The target is an ATP-cone domain-containing protein from Lachnospiraceae.

Target sequence: MLYIEMDKIAYRRDGTIYTEPRDEAMEKDINETLLLNGIRKEDGTVRDTSTELLKGRRDAYDRASRMMSELNRRGKCTSAAVKKIMDDLLNKEEREEYAGVKLYYFRKKYDSLKKRGL

Starting minibinder: NFYKEKLKDKLEKEFIKDMKKVAKEAGVKLEEDEIEDAFYNVLYEIEWNGKFDKEVIKIIAGIVANQLGPKLKKGIEKILKKYKDSFIELVN

Folding the sequences together gives this model.
Amino acid sequence: MLYIEMDKIAYRRDGTIYTEPRDEAMEKDINETLLLNGIRKEDGTVRDTSTELLKGRRDAYDRASRMMSELNRRGKCTSAAVKKIMDDLLNKEEREEYAGVKLYYFRKKYDSLKKRGL
Amino acid sequence: NFYKEKLKDKLEKEFIKDMKKVAKEAGVKLEEDEIEDAFYNVLYEIEWNGKFDKEVIKIIAGIVANQLGPKLKKGIEKILKKYKDSFIELVN
């Protein structure tokens, strides 16, 4: 990647990449130069059928969301539990594919739980 | 399945709209991505329970309220009841 501040990278559930805080120049590069979000046709369908990157990011986001749902079901969704998941993801000898998507998701959940004193 | 994806997108948009209203009325600040996650948590919980009747709606509303804020439980329950048939159609 050519970007100096990669900590701005954010992910949507549909697999698209964007920036937080918004960086219009970086988003232009993401969408127009690097084509990381695929090419959308005029009828609204996504043309990026030749790569699995969009699909892989969607699947990783969905899996992280399901892990969070399982924590919520146990009734003990705390920042400590989320941090454990993040640490486990970071400490694997072989990193999972799309681990960045999952780490982004759980970092946002961690921050939200911390703010609420959980 | 194209039909189910269209149904899901429509239901998600309506769910987000109603949740924003419920949150505003309760004085609870929610980000849109938190509401989106709540929608998919509802889908997960329907799958887990294997049904979506009146009693399961109360249980799921409680779980989602623990995620978003306990003041929202009654509002979430009303939303799930409002869209009960749509949720059932989506998961079948």
């Amino acid at each position: 990647m050519l970007y100096i501040e990669m900590d701005k990278i954010a992910y949507r559930r549909d697999g698209t990449i964007y920036t937080e805080p918004r960086d219009e120049a970086m988003e232009k590069d993401i969408n127009e130069t690097l084509l990381l979000n695929g090419i959308r046709k005029e009828d609204g369908t996504v043309r990026d059928t030749s790569t699995e990157l969009l699909k892989g990011r969607r699947d990783a986001y969905d899996r992280a969301s399901r892990m969070m749902s399982e924590l919520n079901r146990r009734g003990k969704c705390t920042s400590a539990a989320v941090k454990k998941i993040m640490d486990d993801l970071l400490n694997k000898e072989e990193r999972e594919e799309y681990a960045g998507v999952k780490l982004y998701y759980f970092r946002k959940k961690y921050d939200s739980l911390k703010k609420r004193g959980l | 399945n194209f039909y189910k994806e269209k149904l899901k997108d429509k239901l998600e948009k309506e769910f987000i709209k109603d949740m924003k209203k419920v949150a505003k009325e309760a004085g609870v600040k929610l980000e849109e991505d938190e509401i989106e996650d709540a929608f998919y948590n509802v889908l997960y919980e329907i799958e887990w329970n294997g049904k979506f009747d009146k009693e399961v709606i109360k249980i799921i509303a409680g779980i989602v309220a623990n995620q978003l804020g306990p003041k929202l439980k009654k509002g979430i329950e009303k939303i799930l009841k409002k869209y009960k048939d749509s949720f059932i159609e989506l998961v079948n």

Every structure and binding outcome here comes from prediction, not measurement.

The W48Y mutant probably binds more strongly than the starting design. Position 48, on the binder's second helix, rests against the target's R73 with either ring. What changes is the binder's Y44, a turn away, which gains hydrogen bonds to the target's R13, D62 and S65. The smaller ring may let the helix settle differently. W48Y is kept, and this mutant becomes the incumbent, the design that further mutations build on.

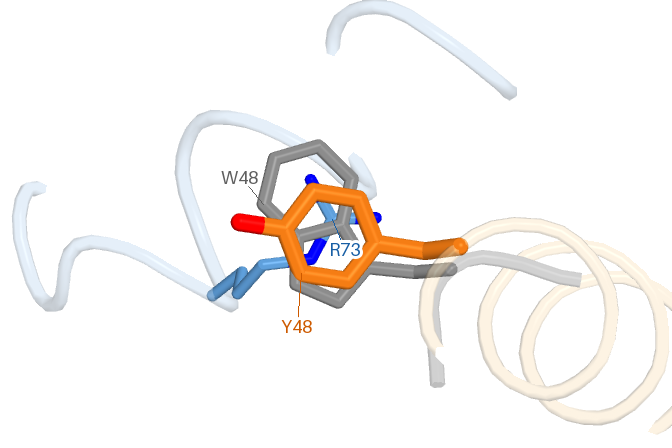
W48Y beside the target's R73, with the old side chain in gray, the new one in orange and the target's residues in blue. In every panel, a dashed line is a polar contact in that particular model; the description keeps to bonds found in a majority of the models.

The model suggests that E45M leaves affinity far lower than before. E45, also on the second helix, forms a salt bridge with the target's R73, and with methionine there the binder has no reliable placement. Taking a polar partner away from that arginine is a plausible cause. The incumbent stays.

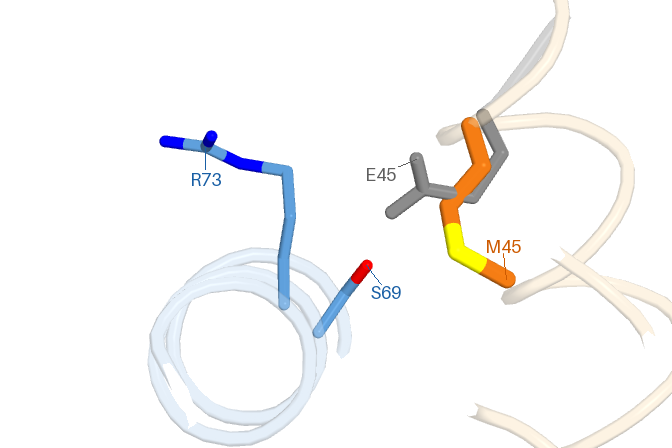
E45M with the target's S69 and R73.

If Y48L+N66H is introduced, the predicted verdict is a large loss of binding. Leucine still lies against the target's R73, and position 66, on the binder's third helix, only grazes the target before and after. Elsewhere, the binder's D33 loses its salt bridge to the target's K108, and Y44 trades hydrogen bonds with the target's R13 and D62 for contact with E70. Either mutation could be behind this rearrangement, and neither is kept.

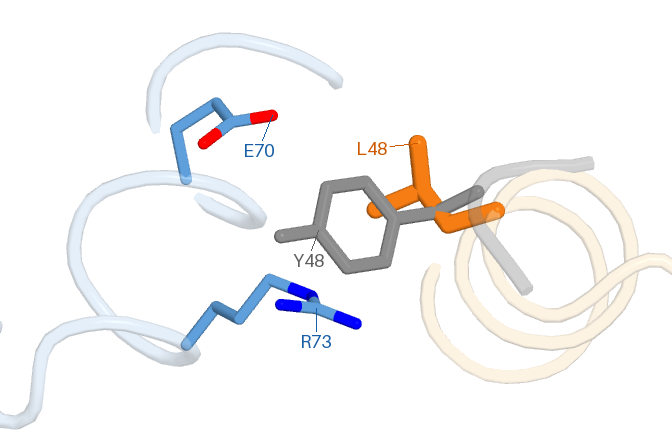
Y48L with the target's E70 and R73.

D37L+Q67N is computed to be a much worse binder than the incumbent. D37, on the second helix, forms salt bridges with the target's R13 and K109, and both touches and hydrogen-bonds to its Y105. Q67, on the third helix, only brushes the target's N72 and R116. The mutant cannot be placed with confidence. Losing a carboxylate between two positive side chains looks like the larger problem, though this pair alone cannot show that.

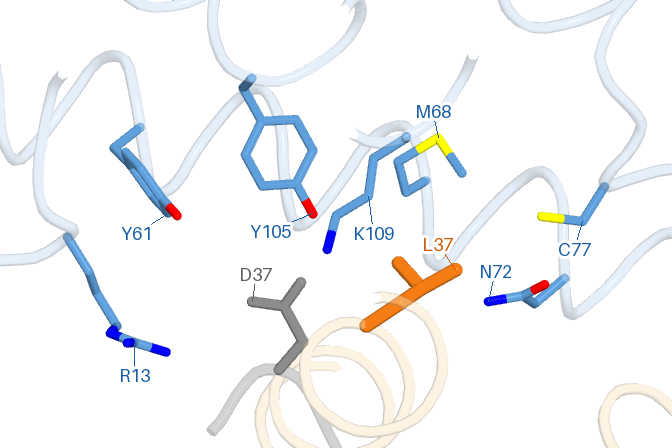
D37L among target residues including R13, Y105 and K109.

Consider E45N+Y48R. Relative to the incumbent, predicted affinity is raised. N45 gives up the salt bridge to the target's R73 and hardly reaches it, while R48 forms a salt bridge with the target's E70 and lies against R73 despite their like charges. The binder's Y44 leaves its hydrogen bonds with the target's R13, D62 and S65 to pack against E70 and hydrogen-bond to it. Arginines can stack when a nearby carboxylate offsets their charge, which may apply here, but the gain belongs to the pair. Both mutations carry forward.

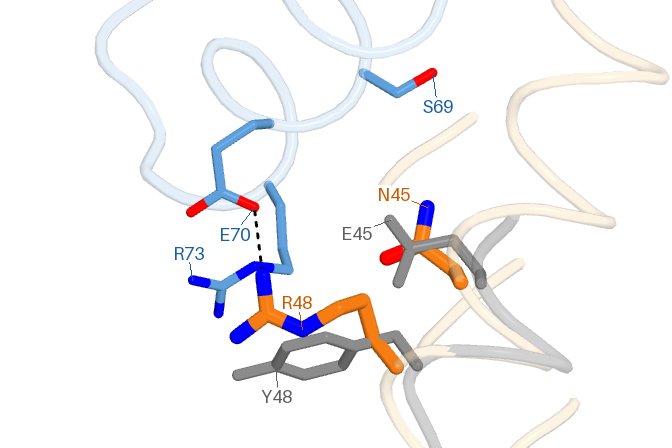
E45N+Y48R with the target's S69, E70 and R73.

The D37E+Y44K mutant probably binds far less strongly. In the incumbent, D37 pairs with the target's R13 and K109, and Y44 lies across the target's helical residues R66, S69 and E70. Glutamate keeps the charge but adds length, while lysine replaces a broad ring with a flexible cation near R66. Either could spoil the fit, and there is no dependable bound structure to say which. Both are dropped.

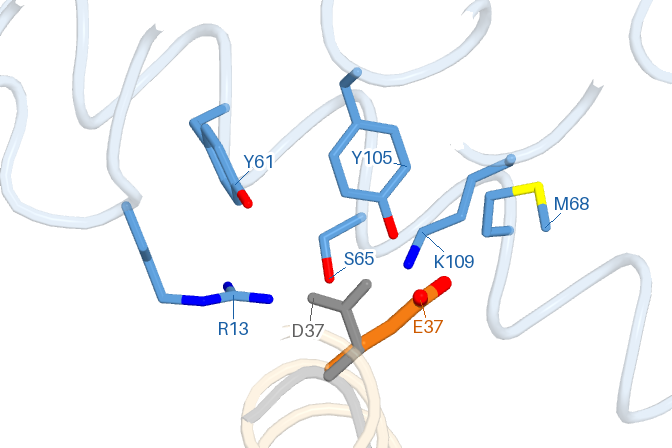
D37E laid onto the earlier design's pose, with target residues including R13, Y105 and K109.

The model suggests that N45Q+Q67M leaves affinity higher than before. Where asparagine made only marginal contact, the longer Q45 hydrogen-bonds to the backbone of the target's S69 and packs against R73. M67 keeps the backbone hydrogen bond that Q67 makes to the target's R116 in the incumbent and adds packing against M68 and N72. The target's N72 also gains a hydrogen bond from the binder's N41 and a backbone hydrogen bond with I63. Better reach at 45 and more nonpolar surface at 67 may both contribute. This is the new incumbent.

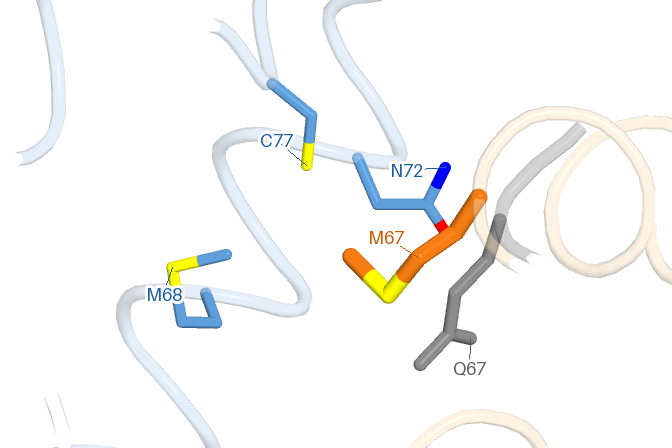
Q67M with the target's M68, N72 and C77.

With Y40Q+R48H introduced, the computed verdict is severe impairment. Y40, on the second helix, packs against the target's R13, whereas glutamine only skims R13 and S65. H48 still touches the target's R73 but lacks the salt bridge to E70. The binder's E36 also comes off R13, and N41 loses its hydrogen bond to the target's N72. An aromatic face is a good partner for arginine, so uncovering R13 may be part of the cost. The incumbent stands.

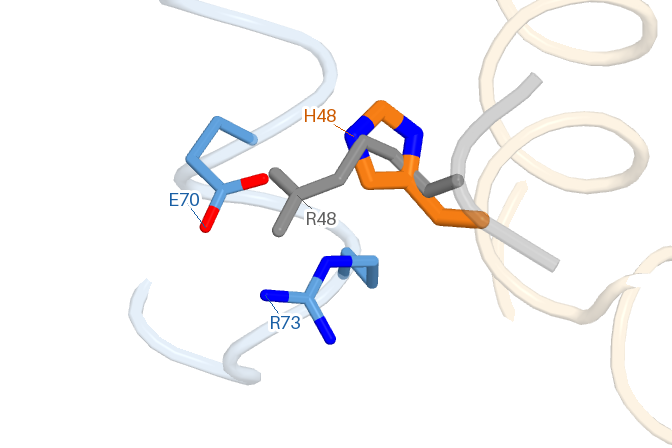
R48H with the target's E70 and R73.

N41T+R48T is modelled as a worse binder than the incumbent. T41 still sits against the target's S69 but makes none of asparagine's hydrogen bonds to S69 and N72, and T48 has no lasting contact with the target. The binder's Q45 loses its bond to the S69 backbone, while Y44 turns from the target's E70 back to R13 and D62. A hydrogen bond from the binder's E34 to the target's S112 appears, but is evidently not enough. Threonine, short and branched, may lack the reach for either site.

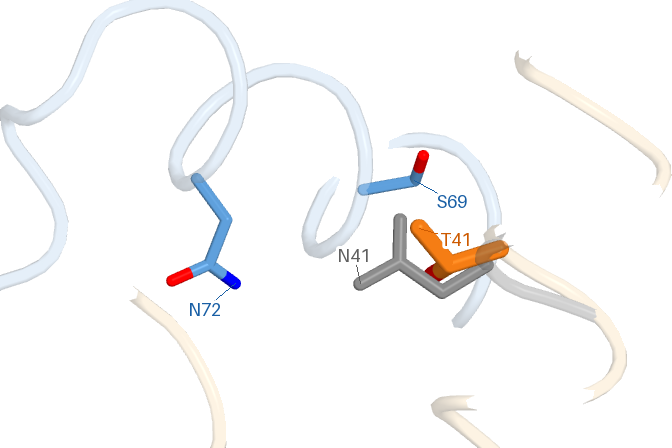
N41T with the target's S69 and N72.

With Q45L in place, the binder plausibly binds much worse. Leucine preserves the packing against the target's R73, but its side chain cannot hydrogen-bond to the S69 backbone, and the bond from the binder's N41 to the target's N72 goes too. As a single mutation, this is informative: together with E45M, it suggests that nonpolar contact alone is not enough at 45. Glutamine stays.

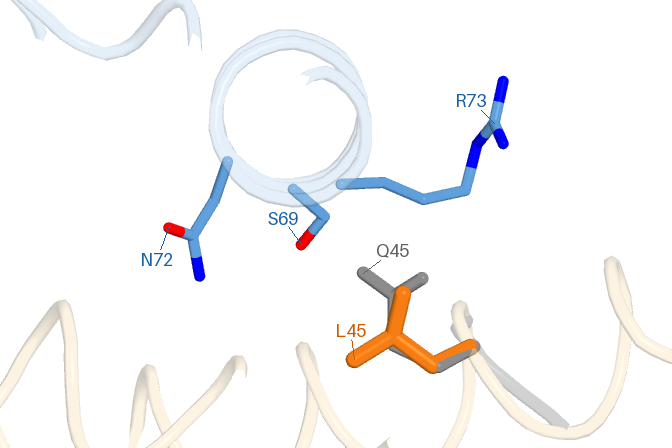
Q45L with the target's S69, N72 and R73.

Consider Y44F+R48K. Predicted affinity is neither clearly raised nor lowered. F44 covers the target's R66, S69 and E70 as tyrosine does, without the hydrogen bond to E70. K48 leans on the target's R73 but makes no salt bridge, and the binder's Q45 switches from packing against R73 to hydrogen-bonding with it. The polar links to E70 therefore look dispensable when the ring remains, though the new Q45 bond may compensate. The incumbent is retained.

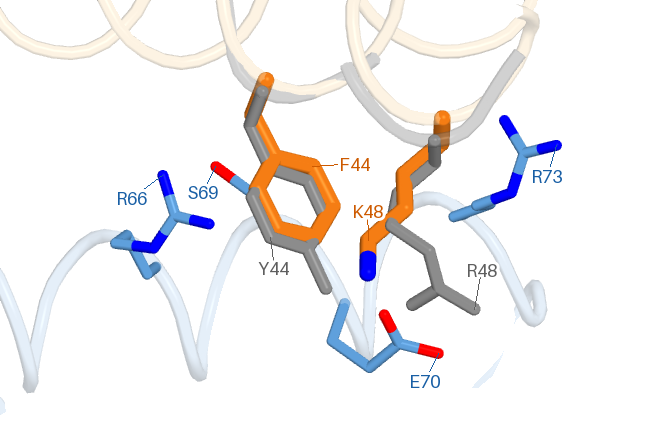
Y44F+R48K with the target's R66, S69, E70 and R73.

The E36Q+Q45H mutant probably binds much less strongly. E36, on the second helix, rests on the target's R13, which Q36 scarcely reaches. H45 stays against the target's R73 but loses the bond to the S69 backbone. The binder's N41 and I63 lose their hydrogen bonds to the target's N72, and M67 comes away from the target's M68. Histidine is polar, but its ring may not reproduce glutamine's geometry. The lost charge near R13 could matter as well, and neither mutation is kept.

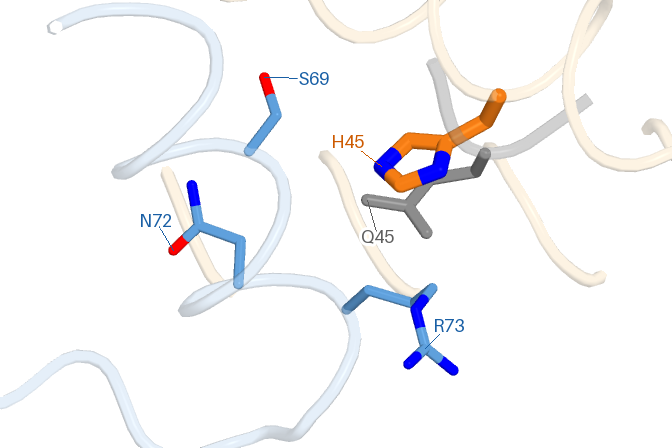
Q45H with the target's S69, N72 and R73.

The model suggests that R48Y leaves affinity about where it was. Tyrosine gives up the salt bridge to the target's E70, but it keeps the packing against R73, adds a hydrogen bond to it and removes the close like charges. These effects may roughly cancel. The tie also cautions against crediting arginine alone for the earlier gain from E45N+Y48R. The incumbent keeps R48.

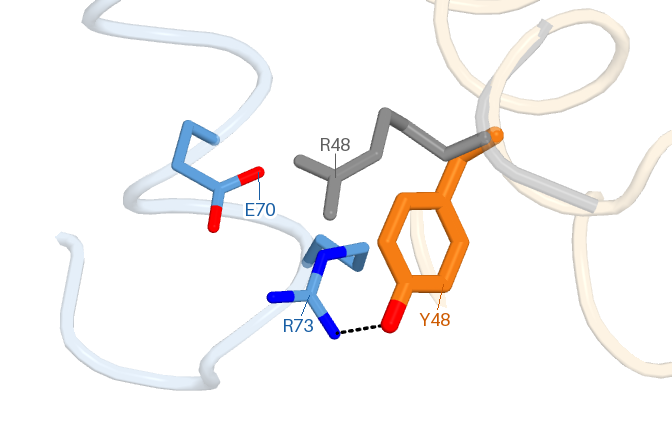
R48Y with the target's E70 and R73.

If R48L+I63L is introduced, binding is expected to suffer. L48 touches the target's R73 without bridging to E70. On the third helix, L63 repeats isoleucine's contacts, packing against the target's N72 and R73 with a backbone hydrogen bond to N72. The binder's N41, however, loses its packing on the target's S69 and its bond to N72. Q45 exchanges its S69 backbone bond for other hydrogen bonds to S69 and R73, and D37 gains one to the target's S65. These mixed changes do not single out a cause, and the pair is dropped.

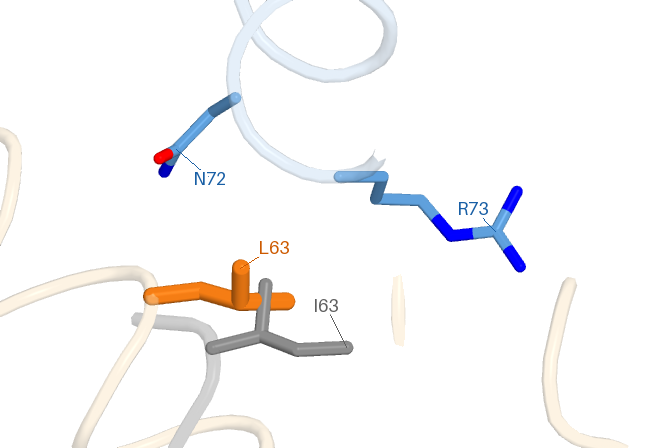
I63L with the target's N72 and R73.

D37E+Y44E is predicted to be a far worse binder than the incumbent. No trustworthy complex emerges. The Y44 ring is gone, and its replacement would put a negative charge near the target's E70. Since both mutants with a charge at 44 also carry D37E, the longer acid beside the target's R13 and K109 could equally account for both results.

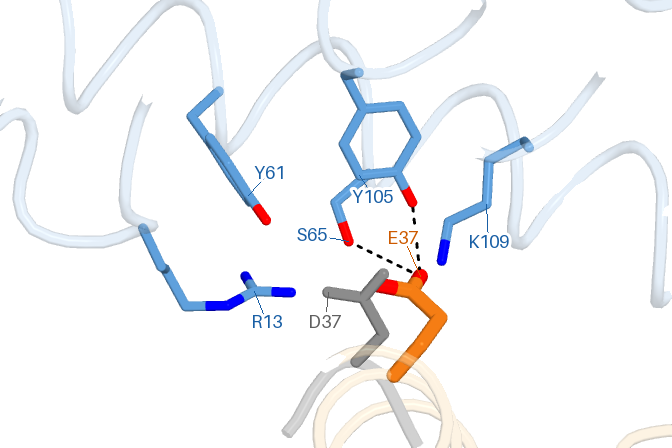
D37E with the target's R13, Y61, S65, Y105 and K109.

With D37L alone in place, the binder plausibly binds far worse. Leucine resembles aspartate in shape but can make neither the salt bridges to the target's R13 and K109 nor the hydrogen bond to Y105, and the model finds no convincing way to seat it. This isolates position 37 and suggests that D37L is enough to explain the earlier result with Q67N. D37 stays.

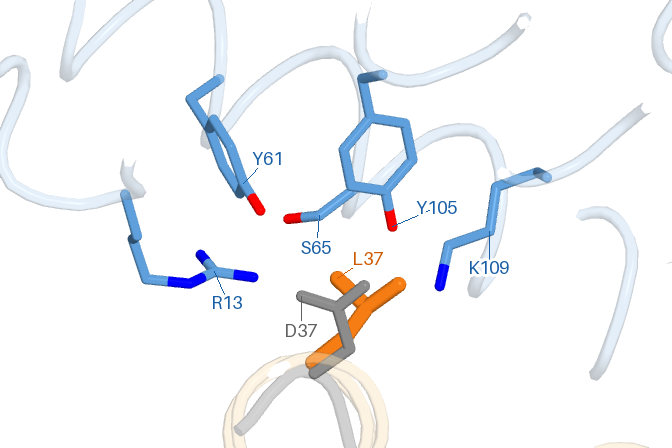
D37L laid onto the earlier design's pose, with the target's R13, Y61, S65, Y105 and K109.

Consider Y40E+M67K. Relative to the incumbent, computed affinity is sharply lowered. Y40 had covered the target's R13, and M67 had packed against its M68 and N72, while the mutant's placement is too uncertain to read. Both mutations replace a packing side chain with a charged one, and any attraction between E40 and R13 apparently fails to compensate. Their separate effects are unknown, and neither is kept.

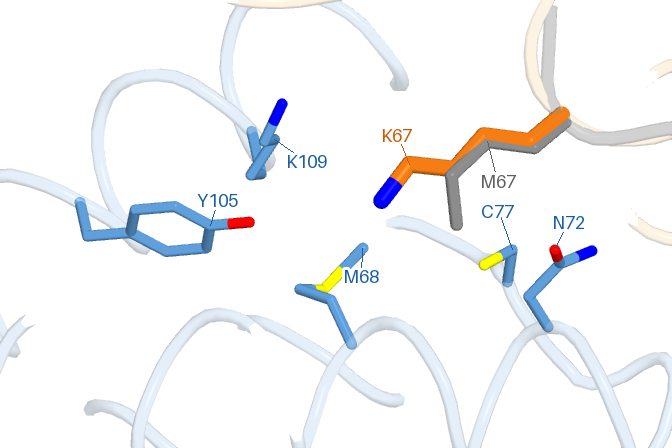
M67K laid onto the earlier design's pose, with target residues including M68, N72 and C77.

The best design overall is the starting binder with E45Q+W48R+Q67M. It has a confidently modelled interface and is predicted to bind far better than the start.

Final sequence: NFYKEKLKDKLEKEFIKDMKKVAKEAGVKLEEDEIEDAFYNVLYQIERNGKFDKEVIKIIAGIVANMLGPKLKKGIEKILKKYKDSFIELVN

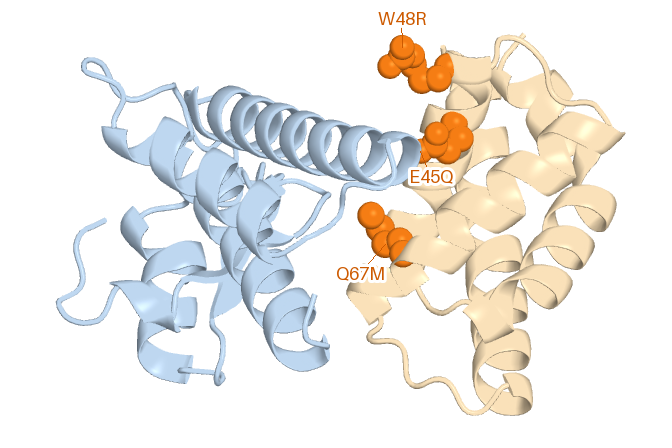
The final complex, with the target in pale blue, the binder in pale orange and the side chains that differ from the start as orange spheres.

The predictions favor a binder whose second helix carries most of the interface. Keep aspartate at 37 for the target's R13, Y105 and K109, and glutamine at 45 to reach its S69 backbone. Single mutations support both choices. Asparagine at 41 also looks useful, since its bond to the target's N72 disappears in several mutants predicted to bind less well. Aromatic rings seem to suit 40, against the target's R13, and 44, across its R66, S69 and E70, though that evidence comes from paired mutations. The binder's D33 and E47 add salt bridges to the target's K108 and R66 but are untested.

Position 48 has more latitude, with arginine and tyrosine doing about equally well against the target's R73, and lysine tolerated alongside Y44F. On the third helix, the favored design uses isoleucine at 63 and methionine at 67 to pack around the target's N72. The predictions argue most clearly against nonpolar replacements at 37 and 45, and more tentatively against lengthening the acid at 37 or putting charges in place of the packing side chains at 40, 44 and 67.